# Fitting a nanobody to a bacterial UPF0235 protein

An aspartate near the start of the target chain sits where two nanobody loops meet, with an arginine pairing with its charge and hydrophobic side chains gathered alongside. It belongs to the bacterial UPF0235 protein NCTC10437_02695.

Target sequence: MADIISVRVKPGSRKGPLVETSADGELTIYVREPAVDGKANAAVIRLLAEHLGVPRSRIELAAGASSRLKRFRVT

Starting nanobody: QLQLVESGGGLVQAGGSMRLSCAASGSFFGLYYGWHRQAPGKQRELVAAIFLDATYYDDSVKGRFTISRDNTKNTVYLQMNSLKVEDTAVYYCARKVDVEAPEWDYWGQGTQVTVSS

Backbone model:
Amino acid sequence: MADIISVRVKPGSRKGPLVETSADGELTIYVREPAVDGKANAAVIRLLAEHLGVPRSRIELAAGASSRLKRFRVT
Amino acid sequence: QLQLVESGGGLVQAGGSMRLSCAASGSFFGLYYGWHRQAPGKQRELVAAIFLDATYYDDSVKGRFTISRDNTKNTVYLQMNSLKVEDTAVYYCARKVDVEAPEWDYWGQGTQVTVSS
């Protein structure tokens, strides 16, 4: 069983690390890491795992590898 | 074989309080839940929703109802205070798998709430 969530990523942000949650089911995740060489993606997954309280192994990027709008599968 | 099982409904006097529970079966606790209600002759309506720590309430229940979740018990709650006769309905718990999809994917069988004057 997996849920699918949408994350808007704000890379290279001094606001980060920060997760903002909306009741309409969207997350905005600010990370200080730049959108280069997968650094922002790795930081987003780490922060998402911490926010959800699950191991990183339960989180898989499902879509949007090179996009600021990403979809994750959480198992 | 995800199942949602509502409990806690029944008869209550106007002005009273009641807490509904929605137990989610399975090893994974979902991220996005909603309480819906359907009064006789009316369409089912979303009353409250919870996504992680963010909550939504219909205007008709704001300040009176509180949705919450306990991840250790895989349970979502609806605390209903200051109940009114117009709150009488069958209350359904629902889970949304894809947060962007308009449809709710899983539904409980519902629990009757009856508010008497």

Every structure here is predicted, and every outcome comes from comparing computed interfaces, with nothing measured. Residues are numbered sequentially along each chain, not by an antibody scheme. All replacements are in the binder, and each mutant is built on and compared with the best design so far.

## Valine 99 to leucine

Val99 in CDR3 makes a backbone hydrogen bond with target Ile4 and rests against Ile5 and Gly25. Does a longer side chain suit this spot?

Predicted binding is reduced, and the mutant has no reliable placement on the target. Valine's compact, strand-favoring shape may suit the backbone pairing better.

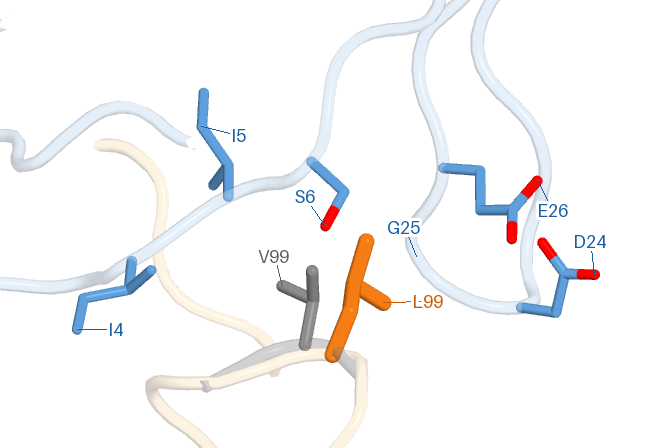
Valine 99 (gray) to leucine (orange), overlaid on the earlier pose near target Ile4, Ile5 and Gly25 (blue). In every panel, a dashed line is a polar contact in that particular model; some don't hold up in repeat predictions, and the text doesn't count them.

## Tyrosine 56 to lysine

Tyr56 in CDR2 only grazes target Ala23. What happens with a flexible, positively charged side chain?

The modelled interface improves, and the replacement is carried forward. Lys56 lies against target Ala23 and forms a salt bridge with Asp24. That charge pair probably outweighs the losses nearby: binder Leu52 leaves target Leu27, and binder Asp53 loses its hydrogen bond to target Thr21.

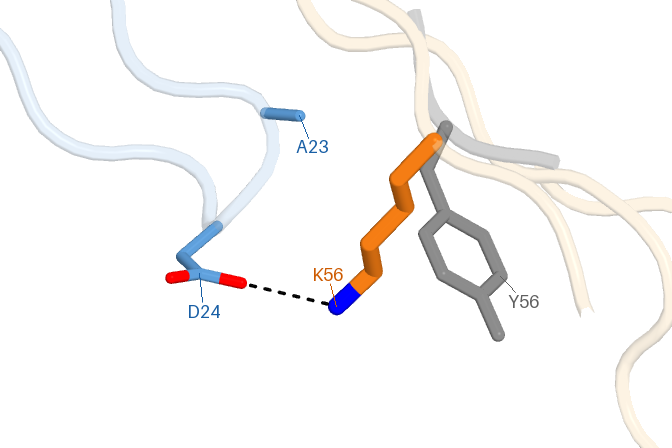
Tyrosine 56 to lysine, beside target Ala23 and Asp24.

## Leucine 52 to glutamine, alanine 54 to serine, aspartate 98 to valine

Binder Leu52 touches target Thr21 and the target's own Leu52, while Ala54 lies along target Thr21 to Ala23. Asp98 meets target Ile4 and pairs with Arg71. Can CDR2 become more polar while CDR3 gives up a charge?

Computed binding goes down sharply, leaving the pose uncertain. Lost hydrophobic contact or the missing salt bridge could be responsible, but their effects cannot be separated.

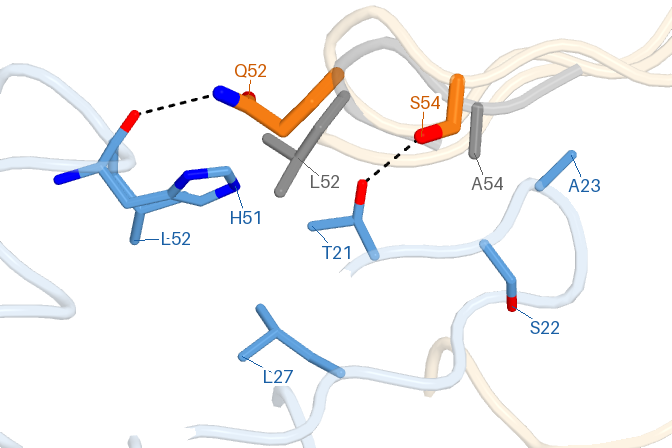
Leucine 52 to glutamine and alanine 54 to serine, near target Thr21, Ala23 and Leu52.

## Arginine 95 to tyrosine

Arg95 in CDR3 forms a salt bridge with Asp3, the target aspartate between the loops. Can tyrosine stand in?

The mutant is predicted to bind far more weakly and cannot be placed with confidence. Tyrosine can donate a hydrogen bond, but it probably cannot match arginine's charged grip on a carboxylate.

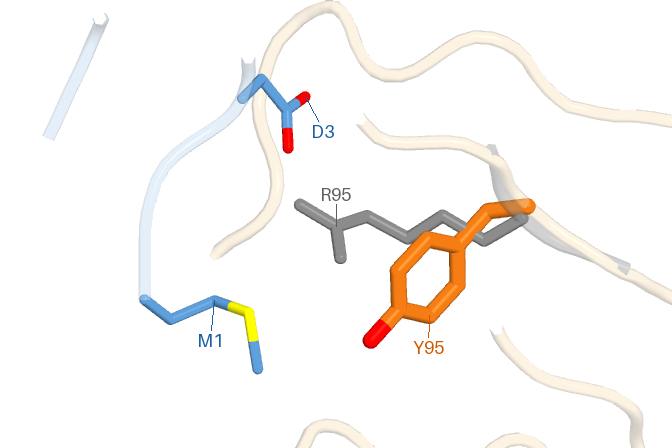
Arginine 95 to tyrosine, overlaid on the earlier pose beside target Met1 and Asp3.

## Glycine 30 to glutamine

Gly30 in CDR1 makes only glancing contact with target Asp3. What does adding a side chain do?

The modelled interface deteriorates badly, and no dependable pose emerges. The loop may need glycine's small size or backbone freedom, though the contacts alone do not explain the result.

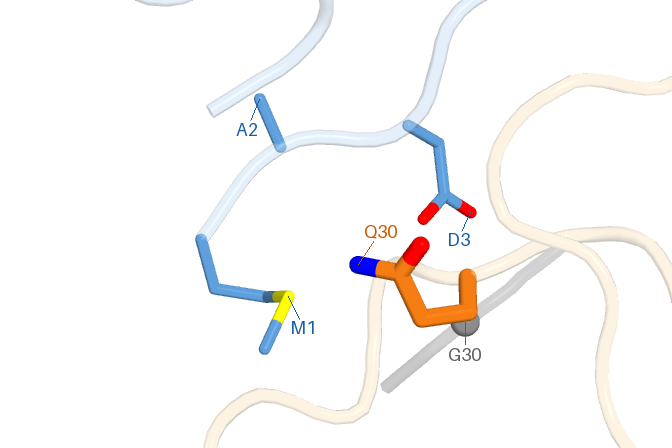
Glycine 30 to glutamine, overlaid on the earlier pose near target Met1, Ala2 and Asp3.

## Leucine 52 to tyrosine

Binder Leu52 leans on target Thr21 and Leu52. How does an aromatic ring fare here?

It scores below the best design so far, with its position on the target unresolved. A rigid ring with a polar tip may fit this patch less well than a branched aliphatic chain.

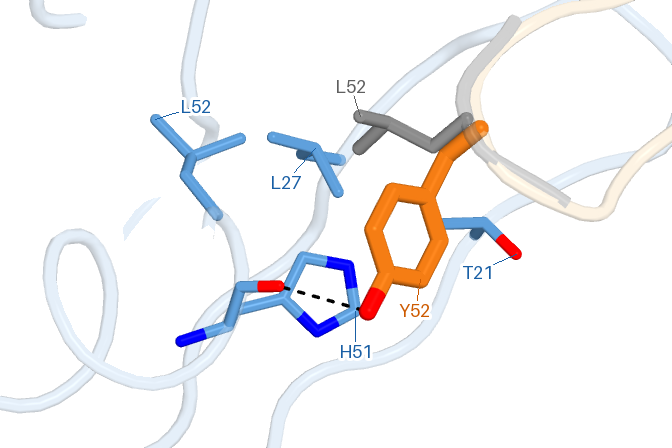
Leucine 52 to tyrosine, among target Thr21, Leu27, His51 and Leu52.

## Tyrosine 106 to methionine

Tyr106, at the end of CDR3, lies against target Met1. Will a flexible hydrophobic chain serve the same purpose?

Predicted binding is greatly reduced, and the pose is too uncertain to read. The flat ring may give target Met1 a firmer surface, or help support CDR3 itself.

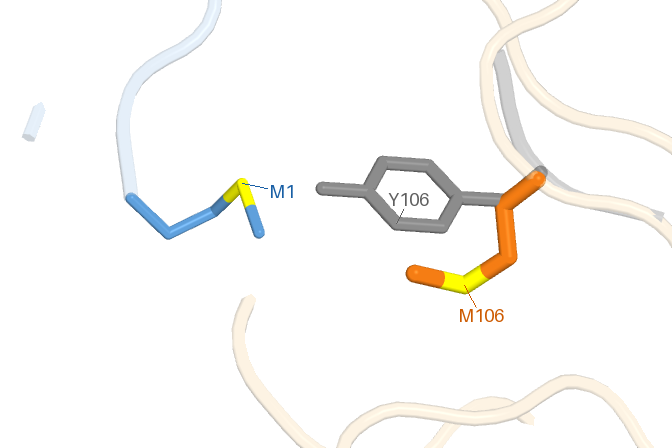
Tyrosine 106 to methionine, overlaid on the earlier pose beside target Met1.

## Valine 99 to tyrosine

Val99 sits against target Ile5 and Gly25, its backbone bonded to Ile4. What if it becomes a large aromatic residue?

Computed binding drops steeply, with no trustworthy arrangement of the complex. Together with the leucine result, this suggests limited room beside the paired backbones.

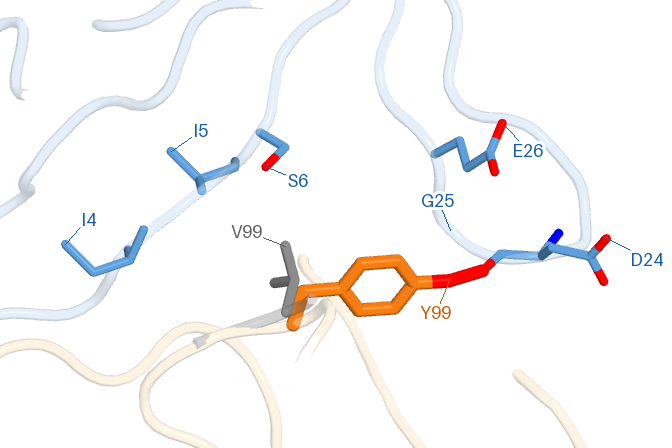
Valine 99 to tyrosine, near target Ile4, Ile5 and Gly25.

## Tyrosine 32 to alanine, phenylalanine 51 to tryptophan, aspartate 53 to alanine

Tyr32 hydrogen bonds to the backbone of target Ala23 and touches Asp24. Phe51 covers target Ile5, Thr21, Gly25 and Leu27, while Asp53 just brushes target Thr21. What comes of enlarging one side chain and trimming two?

This mutant scores far below the best design so far and lacks a credible pose. Removing the ring at 32 may leave a gap, and tryptophan may crowd its neighbors, but neither effect is isolated.

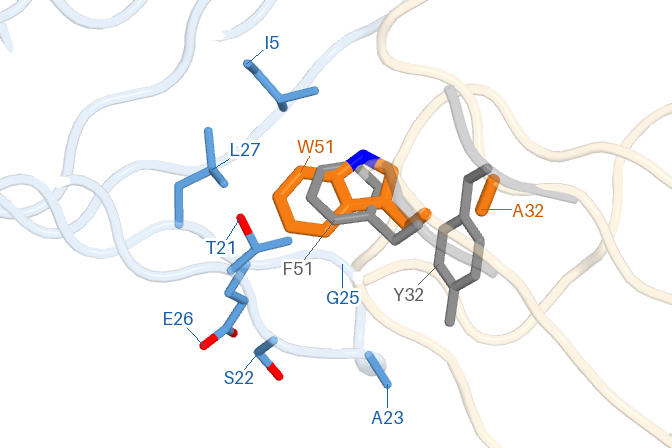
Phenylalanine 51 to tryptophan and tyrosine 32 to alanine, overlaid on the earlier pose near target Ile5, Ala23 and Leu27.

## Tyrosine 106 to tryptophan

Tyr106 offers its ring to target Met1. Does a broader ring do the job?

The mutant is predicted to bind much more weakly, and its placement is unreliable. Since methionine also fares poorly, this position seems to favor tyrosine's particular shape or hydroxyl over hydrophobicity alone.

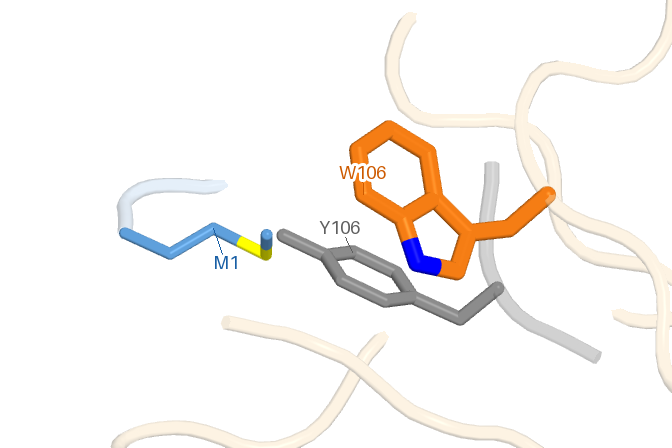
Tyrosine 106 to tryptophan, beside target Met1.

## Phenylalanine 28 to threonine

Phe28 in CDR1 presses against target Asp3, Val74 and Thr75. What follows when a small polar residue takes its place?

Predicted binding is greatly improved, making this the best design so far. Thr28 only skims target Arg58 and Thr75, but binder Leu31 picks up contact with target Val74. The bulky ring may have kept the loop from settling, so a side chain that touches the target is not necessarily helping.

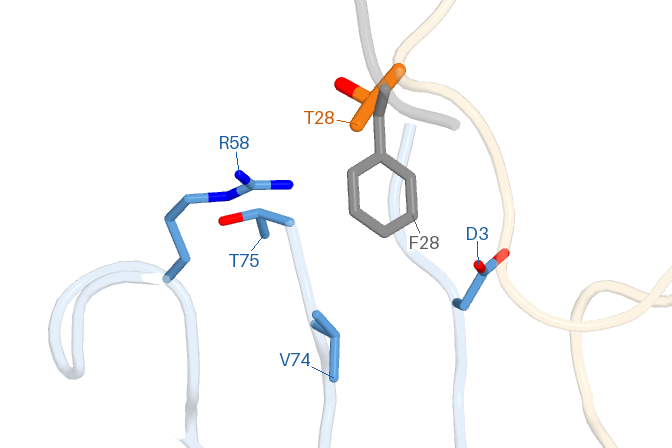
Phenylalanine 28 to threonine, near target Asp3, Arg58, Val74 and Thr75.

## Arginine 95 to tyrosine, valine 97 to leucine, glutamate 100 to glutamine

Arg95 touches target Met1 and pairs with Asp3, and Val97 bonds backbone to backbone with target Ile4. Glu100 hydrogen bonds to target Ser6 and forms a salt bridge with Arg71. How does CDR3 do with neutral residues at all three positions?

Computed binding goes down a long way. Tyr95 hydrogen bonds to target Asp3, Leu97 keeps the backbone bond and reaches target Met1, and Gln100 bonds to the backbone of target Gly25. Both salt bridges vanish, however, and binder Leu31 leaves target Val74. Losing Arg95 is a likely contributor, given its earlier cost alone.

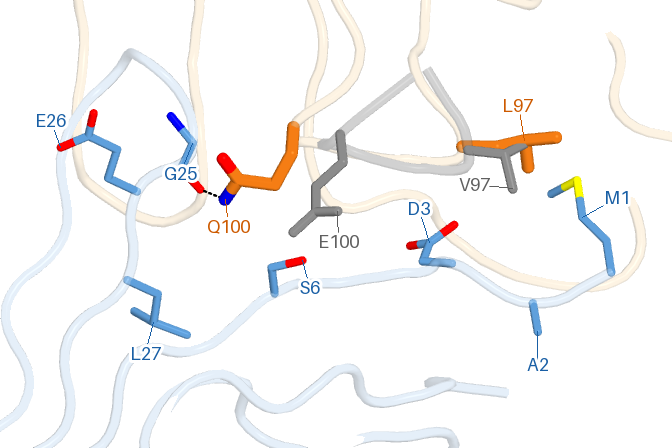
Valine 97 to leucine and glutamate 100 to glutamine, near target Met1, Ser6 and Gly25.

## Leucine 31 to isoleucine, lysine 56 to arginine, arginine 95 to lysine

Leu31 contacts target Asp3 and Val74, with a backbone hydrogen bond to the former. Lys56 pairs with target Asp24, and Arg95 with target Asp3 while touching Met1. Do three conservative replacements make a difference?

The modelled interface deteriorates markedly. The hydrogen bond and salt bridges survive, Ile31 adds target Ile5, and binder Phe29 gains target Leu52, Val54 and Val74. Against that, Lys95 misses target Met1 and binder Tyr32 leaves target Asp24. These contacts do not readily explain so large a drop.

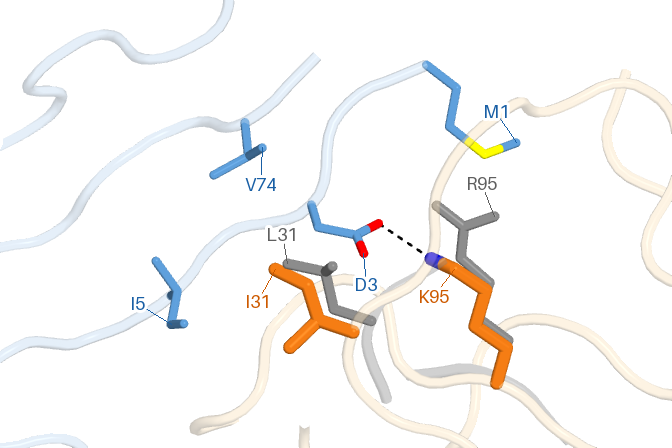
Leucine 31 to isoleucine and arginine 95 to lysine, near target Met1, Asp3, Ile5 and Val74.

## Tyrosine 32 to phenylalanine, leucine 52 to isoleucine, glutamate 100 to alanine

Tyr32 bonds to the backbone of target Ala23 and rests on Asp24 and Gly25. Binder Leu52 meets target Thr21 and Leu52, and Glu100 engages target Ser6 and Arg71. What is the effect of removing polar groups and moving a branch?

Computed binding goes up, and all three replacements are kept. Phe32 loses the hydrogen bond but stays on target Asp24 and Gly25, while Ala100 hardly reaches its old partners. Ile52 adds target Leu27 and His51, and binder Leu31 gains target Leu52. Closer hydrophobic packing may outweigh the lost polar contacts, though no single replacement can take the credit.

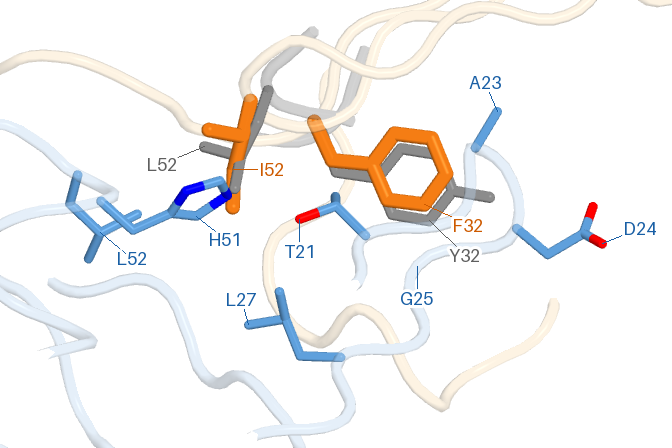
Leucine 52 to isoleucine and tyrosine 32 to phenylalanine, near target Asp24, Gly25, Leu27 and His51.

## Leucine 31 to asparagine, isoleucine 52 to alanine, aspartate 98 to glutamate

Leu31 now touches target Asp3, Leu52 and Val74. Ile52 spans target Thr21, Leu27, His51 and Leu52, and Asp98 pairs with target Arg71. What results from less hydrophobic bulk and a longer acid?

Predicted binding is heavily reduced, and the pose shifts. Asn31 hydrogen bonds to target Asp3, Arg58 and the backbone of Val74 and Thr75, and Glu98 keeps the salt bridge. Ala52 retains only target Leu52. Binder Phe51 gains target Asp3, Leu52 and Val74, while binder Leu2 and Ser27 leave target Met1. The new hydrogen bonds apparently cannot repay the lost hydrophobic fit.

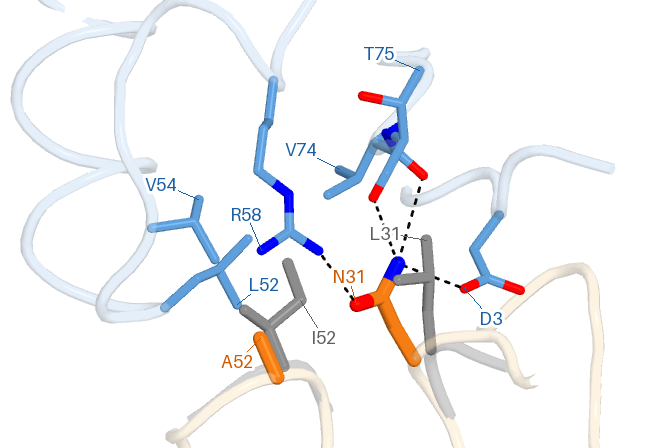
Leucine 31 to asparagine and isoleucine 52 to alanine, with the earlier binder overlaid on the new pose near target Asp3, Leu52, Arg58 and Val74.

## Valine 99 to leucine, in a new background

Val99 still pairs with the backbone of target Ile4 and touches Ile5 and Gly25, but its neighbor is now Ala100. How does leucine fare in this setting?

It scores far below the best design so far. Leu99 keeps valine's contacts, yet binder Ser27 loses target Met1 and Ile52 loses target Thr21. The extra bulk may be accommodated by nudging other parts of the binder away.

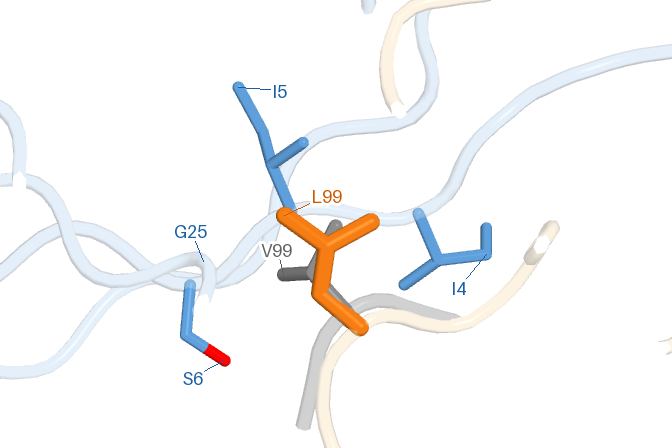
Valine 99 to leucine, beside target Ile4, Ile5, Ser6 and Gly25.

## What this target wants from a binder

The best design overall combines phenylalanine 28 to threonine, tyrosine 32 to phenylalanine, leucine 52 to isoleucine, tyrosine 56 to lysine and glutamate 100 to alanine. It is predicted to bind far more tightly than the start, with a confidently modelled interface.

Final nanobody: QLQLVESGGGLVQAGGSMRLSCAASGSTFGLFYGWHRQAPGKQRELVAAIFIDATKYDDSVKGRFTISRDNTKNTVYLQMNSLKVEDTAVYYCARKVDVAAPEWDYWGQGTQVTVSS

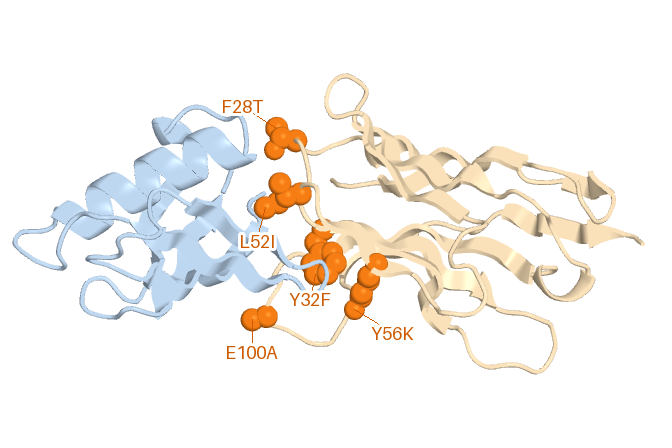
The final complex, with the target pale blue, the binder pale orange and side chains that differ from the start as orange spheres.

The predictions favor a CDR3 that pairs its backbone with target Ile4 through Val97 and a compact Val99, with Tyr106 against target Met1. They also favor complementary charges: Arg95 for target Asp3, Lys56 for target Asp24 and, less certainly, Asp98 for target Arg71. The charge at binder position 100 appears dispensable.

For the hydrophobic surface around target Ile5, Leu27, Leu52 and Val74, the favored design supplies Leu31, Phe51 and Ile52, with Phe32 on the neighboring target loop. Most of that evidence comes from combined replacements. In CDR1, the predictions prefer a small threonine at 28 and glycine at 30.

They argue against extra bulk at binder positions 30 and 99, phenylalanine at 28, tyrosine at 52 or 95, and methionine or tryptophan at 106. They also disfavor trading the hydrophobic side chains at 31 and 52 for small or polar ones, even when new hydrogen bonds appear.